Editing a minibinder against an archaeal putative nickel-responsive regulator

Our target is a putative nickel-responsive regulator from Archaea.

Target sequence: MTVERVGVSFEPRLLSKFDTLLKKRGYTNRSEAIRDLIRKEIIESEIKEEDGEVIGTLTIIYDHETGDITNKLLHLQHHHHQEITFTTHIHVDEQTCLEIVVIRGQLSRVKKFSENIKAIKGVKHGQLAITKTQS

Starting binder sequence: DDDDKRPYKFYILIFKRDENGEFEQVEPTSVEKTKKEALERVRELVEKYGMPEEALEEARKFLREVKGFDQFPYLAPNGMLIVVTVVPSDLQ

In silico complex, binder last:
């Protein structure tokens, strides 16, 4: 019921594009559309700050002869077995292995798994990628 | 830019999500040597497994812009997951 009035300034071209978008989305009122954008951004910010389920891939390139990397990888996979839904192992050459791990789970745990793997001596590259679309 | 001069390998994987939410690889991993061949393989898989056109368009954008080690996972509403992994051939 109670609202506060606030003045805001926009570049004219940006505002024109925004008005066009609002019409396509069925809004007839800038204030309504802006409030919805603010609510959406707050909700999405809370999701980013809070843990959430994600699906993605972790790609690891490593030298399998360096240190005890195989044992450390096995240990981490055991600690994260709930997040691992599929893994595939590819020999890139005689010394270099590629693992592609399909992961699902809480973002914080998935990120921790990725960070811990990247820290292992012998890992040449590690990258976590989260899918654009989630179910 | 000099992406035409840098050799890459493109690993392309396709998975189906089963009734339990687990992913099963449904084609052998493809290994392609060029962005064009990788995109062609993605197009074939998108068509074969009924993935949305968006998957192909996003893969095209990814492949156009990629410069080094990177990966592109795309999960379709029908439970198909395509993964493109780019590995520079000079990675040691």

Every structure and every effect on binding described here is a computer prediction, with nothing measured at the bench.

We begin by changing the binder's Phe23 to Lys, in its second strand, where the ring rests on the target's Ile55 and Val102. This candidate is predicted to bind worse than the start. Lysine keeps Val102 but loses Ile55, and its charge is probably a poor match for this hydrophobic patch.

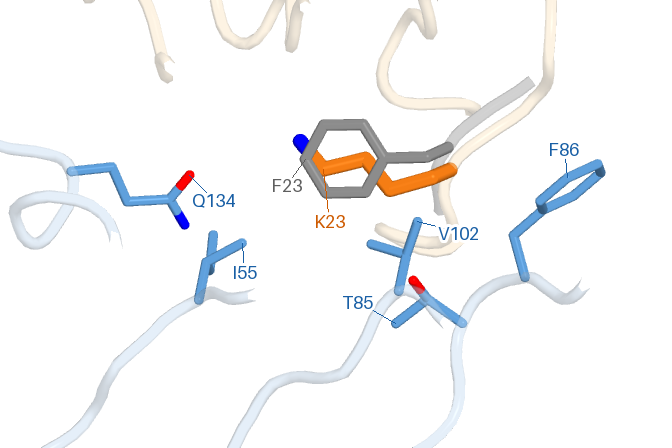
Phe23 to Lys, with the old side chain gray, the new one orange, and target residues including Ile55, Phe86 and Val102 blue. Dashes in these pictures mark polar contacts in a single prediction; the description keeps to bonds found in a majority of the models.

Next comes Val87 to Ala, in the binder's fifth strand, where valine touches the target's Ile61. Predicted binding is far worse. No reliable bound arrangement emerges, so we can only infer that alanine is too short to cover Ile61.

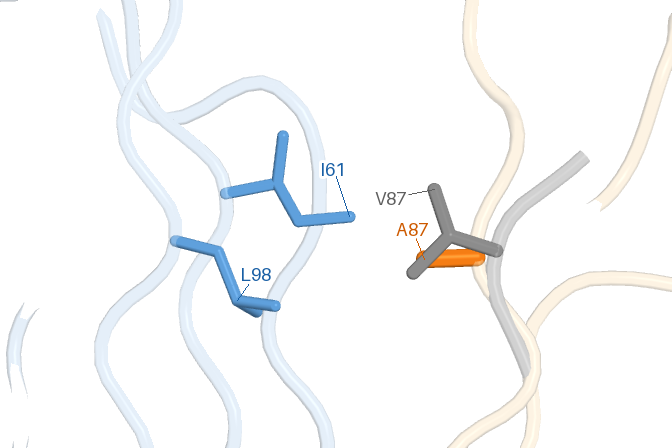
Val87 to Ala, overlaid on the earlier pose, with target Ile61 and Leu98.

Now take Phe69 to Glu together with Gln71 to Ile. Phe69, in a loop, lies against the target's Thr59, Ile61, His125 and Gln127, while Gln71, in the fourth strand, hydrogen-bonds to the target's Thr57, Thr59 and Gln127. The candidate is predicted to bind far worse, and it cannot be placed with confidence. Losing the ring, the hydrogen bonds or both could be responsible.

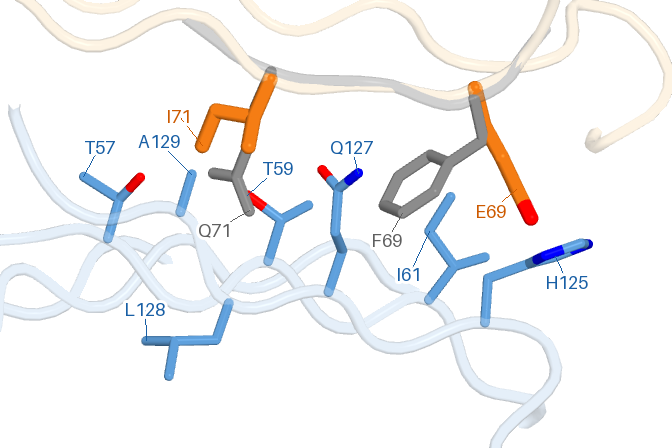
Phe69 to Glu and Gln71 to Ile, overlaid on the earlier pose, around target Thr57, Thr59, Ile61 and Gln127.

In the binder's second helix, Glu58 forms a salt bridge with the target's Lys132. Change Glu58 to Tyr, and predicted binding stays about the same. Tyrosine finds no lasting partner, which suggests the bridge contributes little.

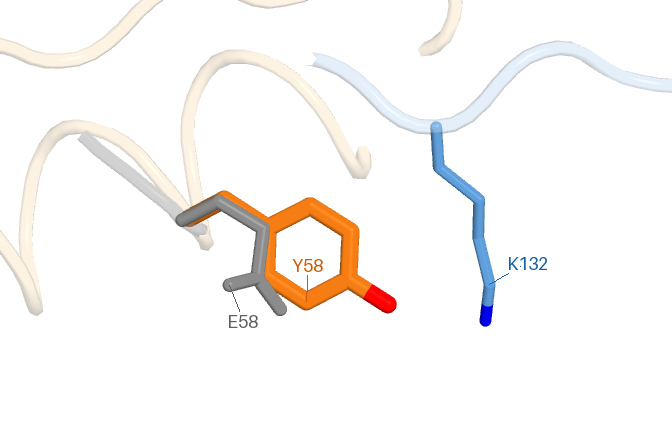
Glu58 to Tyr, with target Lys132.

What about Leu75 to Gln? This fourth-strand leucine touches the target's Ile55 and Thr131, and its backbone hydrogen-bonds to Thr133. The candidate is predicted to bind about as well as the start. Glutamine retains only Thr131, and the binder's Glu58 loses its salt bridge, so these lost contacts seem dispensable.

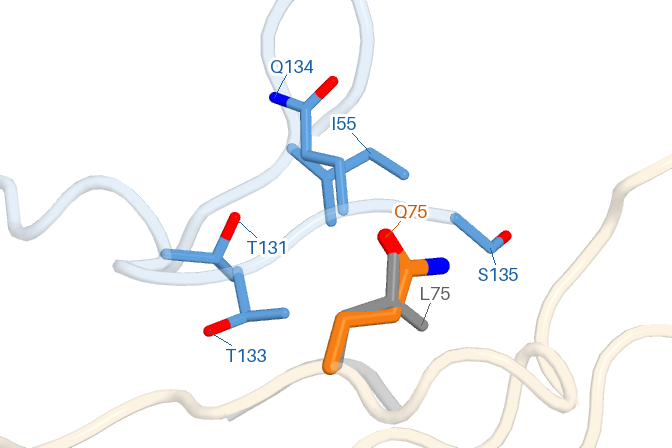
Leu75 to Gln, with the old binder overlaid on the new pose, near target Ile55, Thr131 and Thr133.

In the same strand we try Asp70 to Gly, where aspartate hydrogen-bonds to the target's Gln127. The prediction is far worse binding, with no trustworthy placement on the target. Glycine's flexibility may loosen the backbone between the binder's Phe69 and Gln71, which could matter more than the hydrogen bond itself.

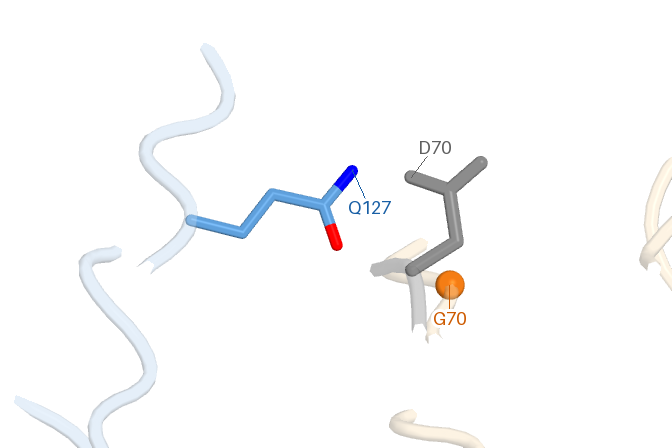
Asp70 to Gly, with target Gln127.

Over in the first strand, we change Phe15 to Leu, replacing a ring that meets the target's Phe86 and Val102. This candidate is predicted to bind better and becomes the current lead. Leucine keeps only Phe86, but the binder's Leu13 now reaches that ring too, its Phe23 makes a backbone-to-backbone hydrogen bond with the target's Thr85, and its Phe69 touches the target's Gly126. A smaller hydrophobic side chain plausibly lets the neighboring strands settle closer.

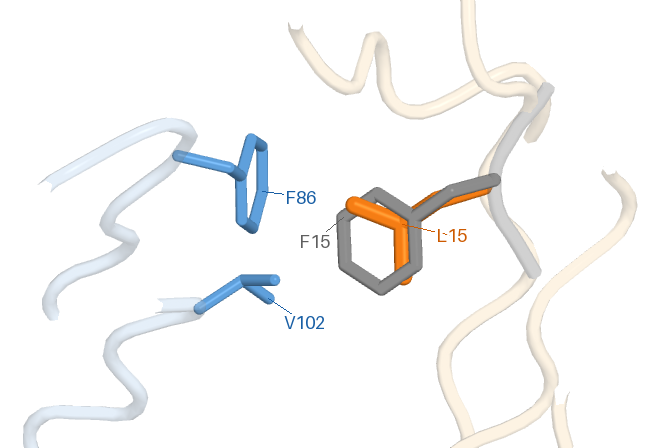
Phe15 to Leu, with target Phe86 and Val102.

The binder has its own Thr85, in the fifth strand, currently touching the target's Leu98. With Thr85 to His, the design is predicted to bind worse. Histidine hydrogen-bonds to the target's Thr59 and touches Ile100, but the binder's Gln71, Leu75 and Leu91 each lose a contact. The bigger side chain may win its partners by shifting the rest of the interface.

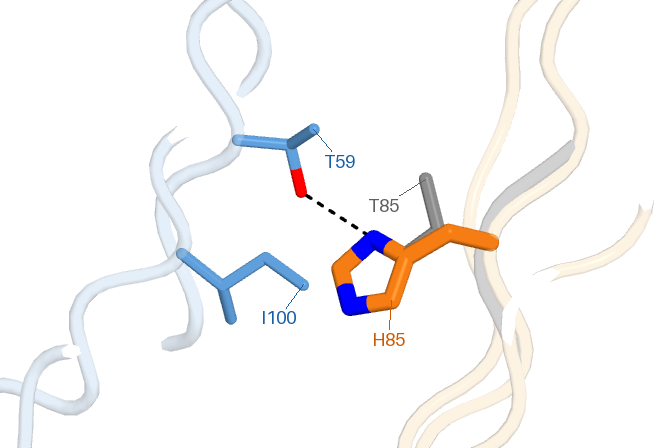
Binder Thr85 to His, with the old binder overlaid on the new pose, beside target Thr59 and Ile100.

We next pair Leu15 to Glu with Gln92 to Glu. The leucine sits on the target's Phe86, while the glutamine, at the binder's tail, has no stable partner. Binding is predicted to be far worse, and no dependable complex results. A charge against Phe86 is the likelier culprit, though the two edits are not separated.

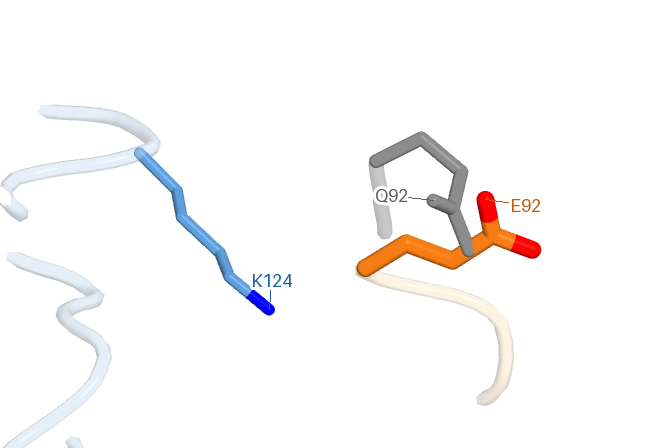
Gln92 to Glu, with target Lys124.

Consider Gly21 to Lys with Phe23 to Met, both in the second strand. Glycine grazes the target's Thr85 and Arg104; phenylalanine covers its Ile55, Phe86 and Val102. Predicted binding is essentially unchanged, so neither edit is kept. Lysine forms a salt bridge with the target's Glu53 and leans on Arg104, while methionine keeps Phe86, Val102 and the backbone bond to Thr85. Methionine may be an adequate hydrophobic substitute, or gains and losses may cancel.

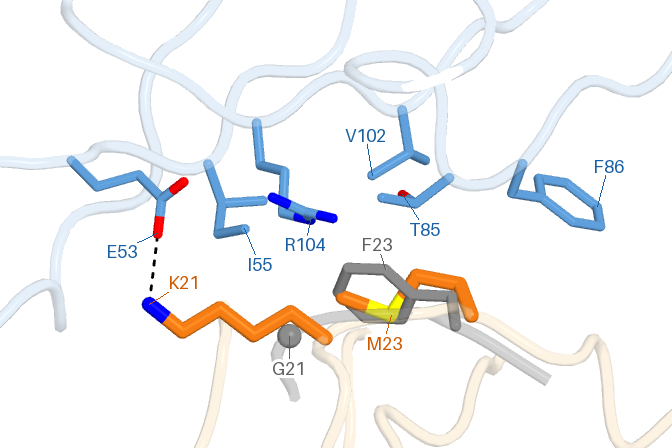
Gly21 to Lys and Phe23 to Met, among target Glu53, Ile55, Phe86, Val102 and Arg104.

Between those positions lies Glu22, resting on the target's Thr85. With Glu22 to Tyr, the candidate is predicted to bind better, and we carry it forward. Tyrosine keeps Thr85, lies against the target's His81 and hydrogen-bonds to that residue's backbone. The binder's Asn20 also gains a backbone bond to the target's Arg104, although its Gln71 loses one bond to Gln127. A ring tipped with a hydroxyl seems well suited to reaching the target's loop at His81.

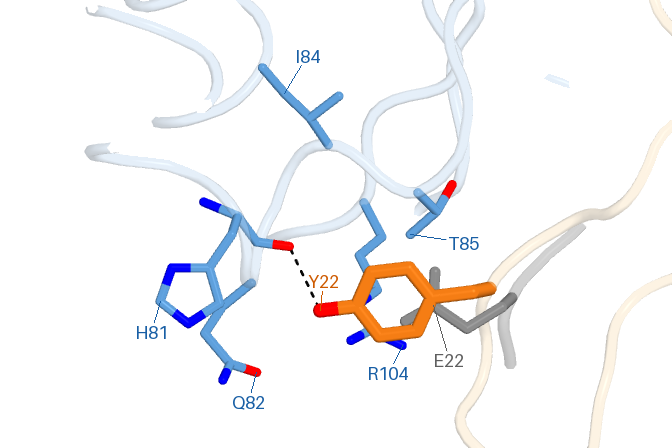
Glu22 to Tyr, near target His81, Gln82, Thr85 and Arg104.

Back in the first strand, we combine Leu13 to Phe and Arg17 to Asn. Leucine touches the target's Phe86 and Ile100, and arginine just brushes its Ile55. This is predicted to bind much like the current lead, which stays. Phenylalanine meets the target's Thr88, Ile90 and Ile100, and asparagine skims Arg104, but the binder's Asn20 and Tyr22 each lose a contact. It looks like an even trade.

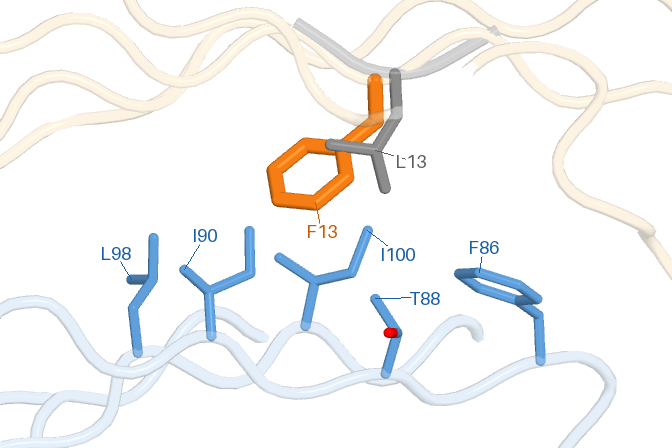
Leu13 to Phe, with target Phe86, Thr88, Ile90 and Ile100.

Phe69 to Tyr adds a hydroxyl to the ring lying on the target's Thr59, Ile61, His125 and Gly126. Predicted binding gets worse. Tyrosine holds only Ile61 and His125, and farther away the binder's Tyr22 lets go of the target's His81. Perhaps the site has no room or partner for the hydroxyl, and the binder shifts.

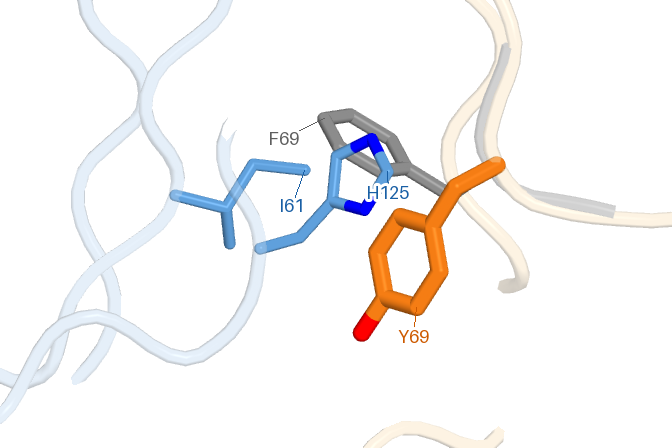
Phe69 to Tyr, with the old binder overlaid on the new pose, beside target Ile61 and His125.

Now we shorten two side chains, Leu13 to Val and Gln71 to Asn. Leucine contacts the target's Phe86 and Ile100; glutamine hydrogen-bonds to its Thr57, Thr59 and Gln127 and touches Ala129. The candidate is predicted to bind better and takes over as the current lead. Valine hardly reaches Ile100, while asparagine keeps bonds to both threonines and to the backbones of Thr57 and Gln127. The binder's Phe69 spreads onto the target's Ile60, Leu98 and Gln127, even as its Asp70 loses the bond to Gln127. A closer fit is plausible, but we cannot credit either edit alone.

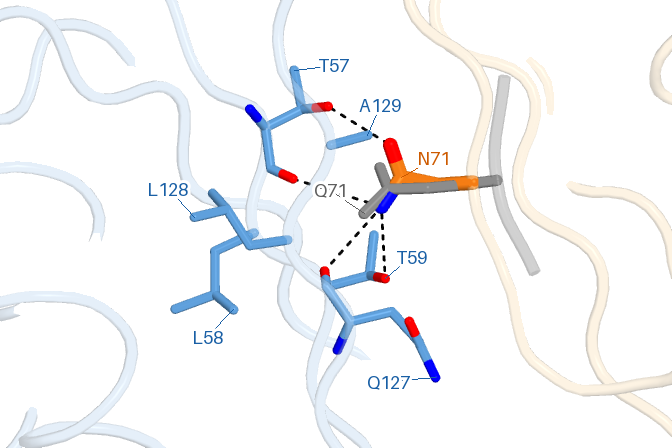
Gln71 to Asn, with target Thr57, Thr59, Gln127 and Ala129.

Then comes Glu58 to Gly, at a helix position now only in glancing contact with the target's Lys132. The prediction hardly moves, and we keep glutamate. Glycine makes no persistent contact, again suggesting a peripheral position.

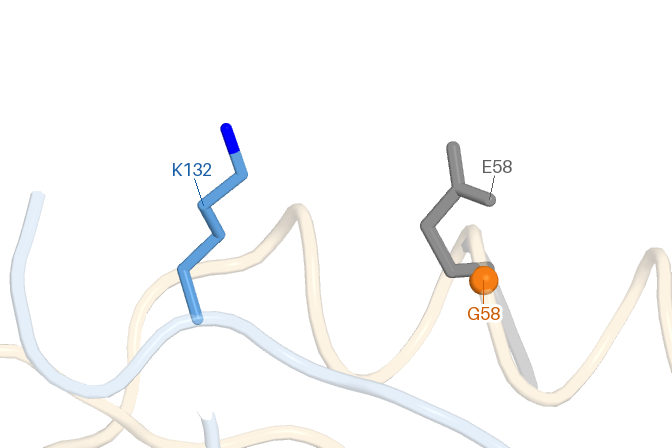
Glu58 to Gly, with target Lys132.

Suppose we change Leu15 to Trp, where leucine rests on the target's Phe86. This candidate is predicted to bind far worse. Tryptophan itself reaches further, touching Phe86, Ile100 and Val102, but the binder's Phe23 loses both Phe86 and its backbone bond to the target's Thr85. The bulky ring probably wedges that strand pairing apart.

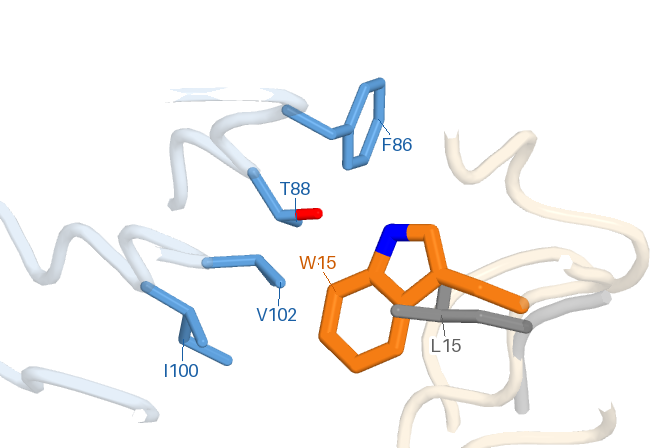
Leu15 to Trp, with target Phe86, Thr88, Ile100 and Val102.

Tyr22 to Glu with Asn71 to Gln restores two starting residues. Tyrosine engages the target's His81 and Thr85, and asparagine its Thr57, Thr59 and Gln127. The result is worse predicted binding. Glutamate trades His81 for a salt bridge with the target's Arg104, glutamine lacks the bond to Thr59, and the binder's Phe69 gives up its recent gains. Since Val13 is still present, that valine alone apparently cannot sustain the ring's broader contact.

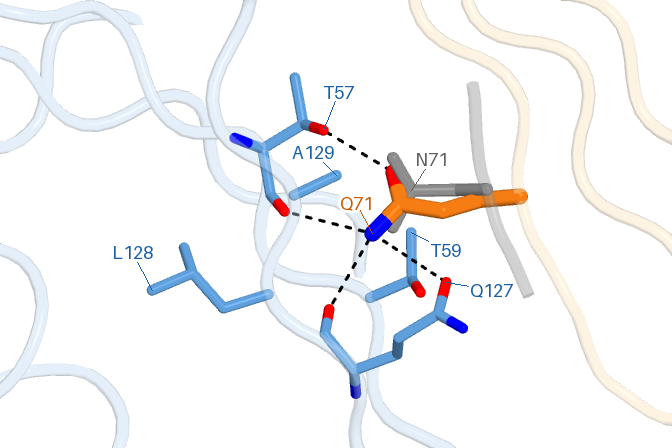
Asn71 to Gln, with target Thr57, Thr59, Gln127 and Ala129.

We also try Asn71 to Ile with Leu81 to Ala. Asparagine hydrogen-bonds to the target's Thr57, Thr59 and Gln127, and the fifth-strand leucine touches its Val102. Far worse binding is predicted. Isoleucine lies against those same partners, plus Leu128 and Ala129, without hydrogen bonds, while alanine makes no steady contact. Covering polar groups without bonding to them is probably costly, as may be uncovering Val102.

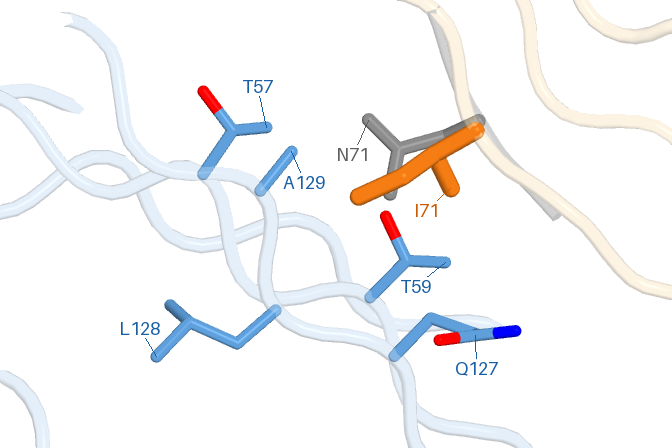
Asn71 to Ile, with the old binder overlaid on the new pose, near target Thr57, Thr59 and Gln127.

The best design overall therefore carries Leu13 to Val, Phe15 to Leu, Glu22 to Tyr and Gln71 to Asn. It is predicted to bind far better than the start, with a confidently modelled interface.

Final binder sequence: DDDDKRPYKFYIVILKRDENGYFEQVEPTSVEKTKKEALERVRELVEKYGMPEEALEEARKFLREVKGFDNFPYLAPNGMLIVVTVVPSDLQ

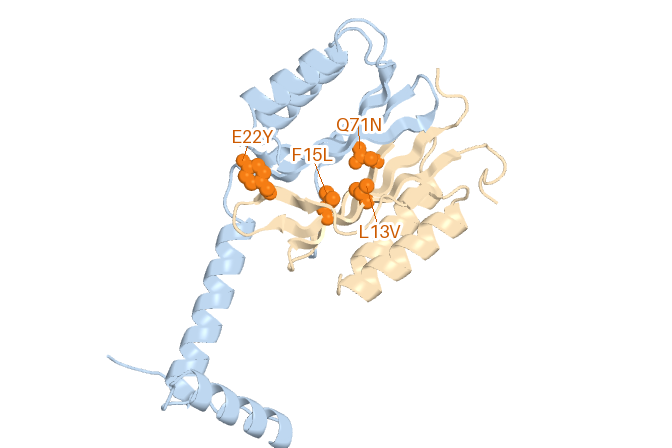
The whole final complex, with the target pale blue, the binder pale orange and the changed side chains as orange spheres.

So what does this target want? The predictions favor phenylalanine at binder position 69, over the target's Ile61 and His125, and a hydrogen-bonding amide at 71, facing its Thr57, Thr59 and Gln127. The best version pairs asparagine there with valine at 13. Around the target's Phe86, they favor a medium hydrophobic residue at binder position 15, a hydrophobic one at 23 whose backbone pairs with the target's Thr85, and tyrosine at 22 reaching the target's His81. They also favor keeping the binder's Asp70, Thr85 and Val87, while its positions 58 and 75 look forgiving.

The predictions argue against charges on the hydrophobic patch, glycine at binder position 70, a hydroxyl on the ring at 69, and extra bulk at 15 or 85, where a side chain can gain contacts of its own while costing the binder others.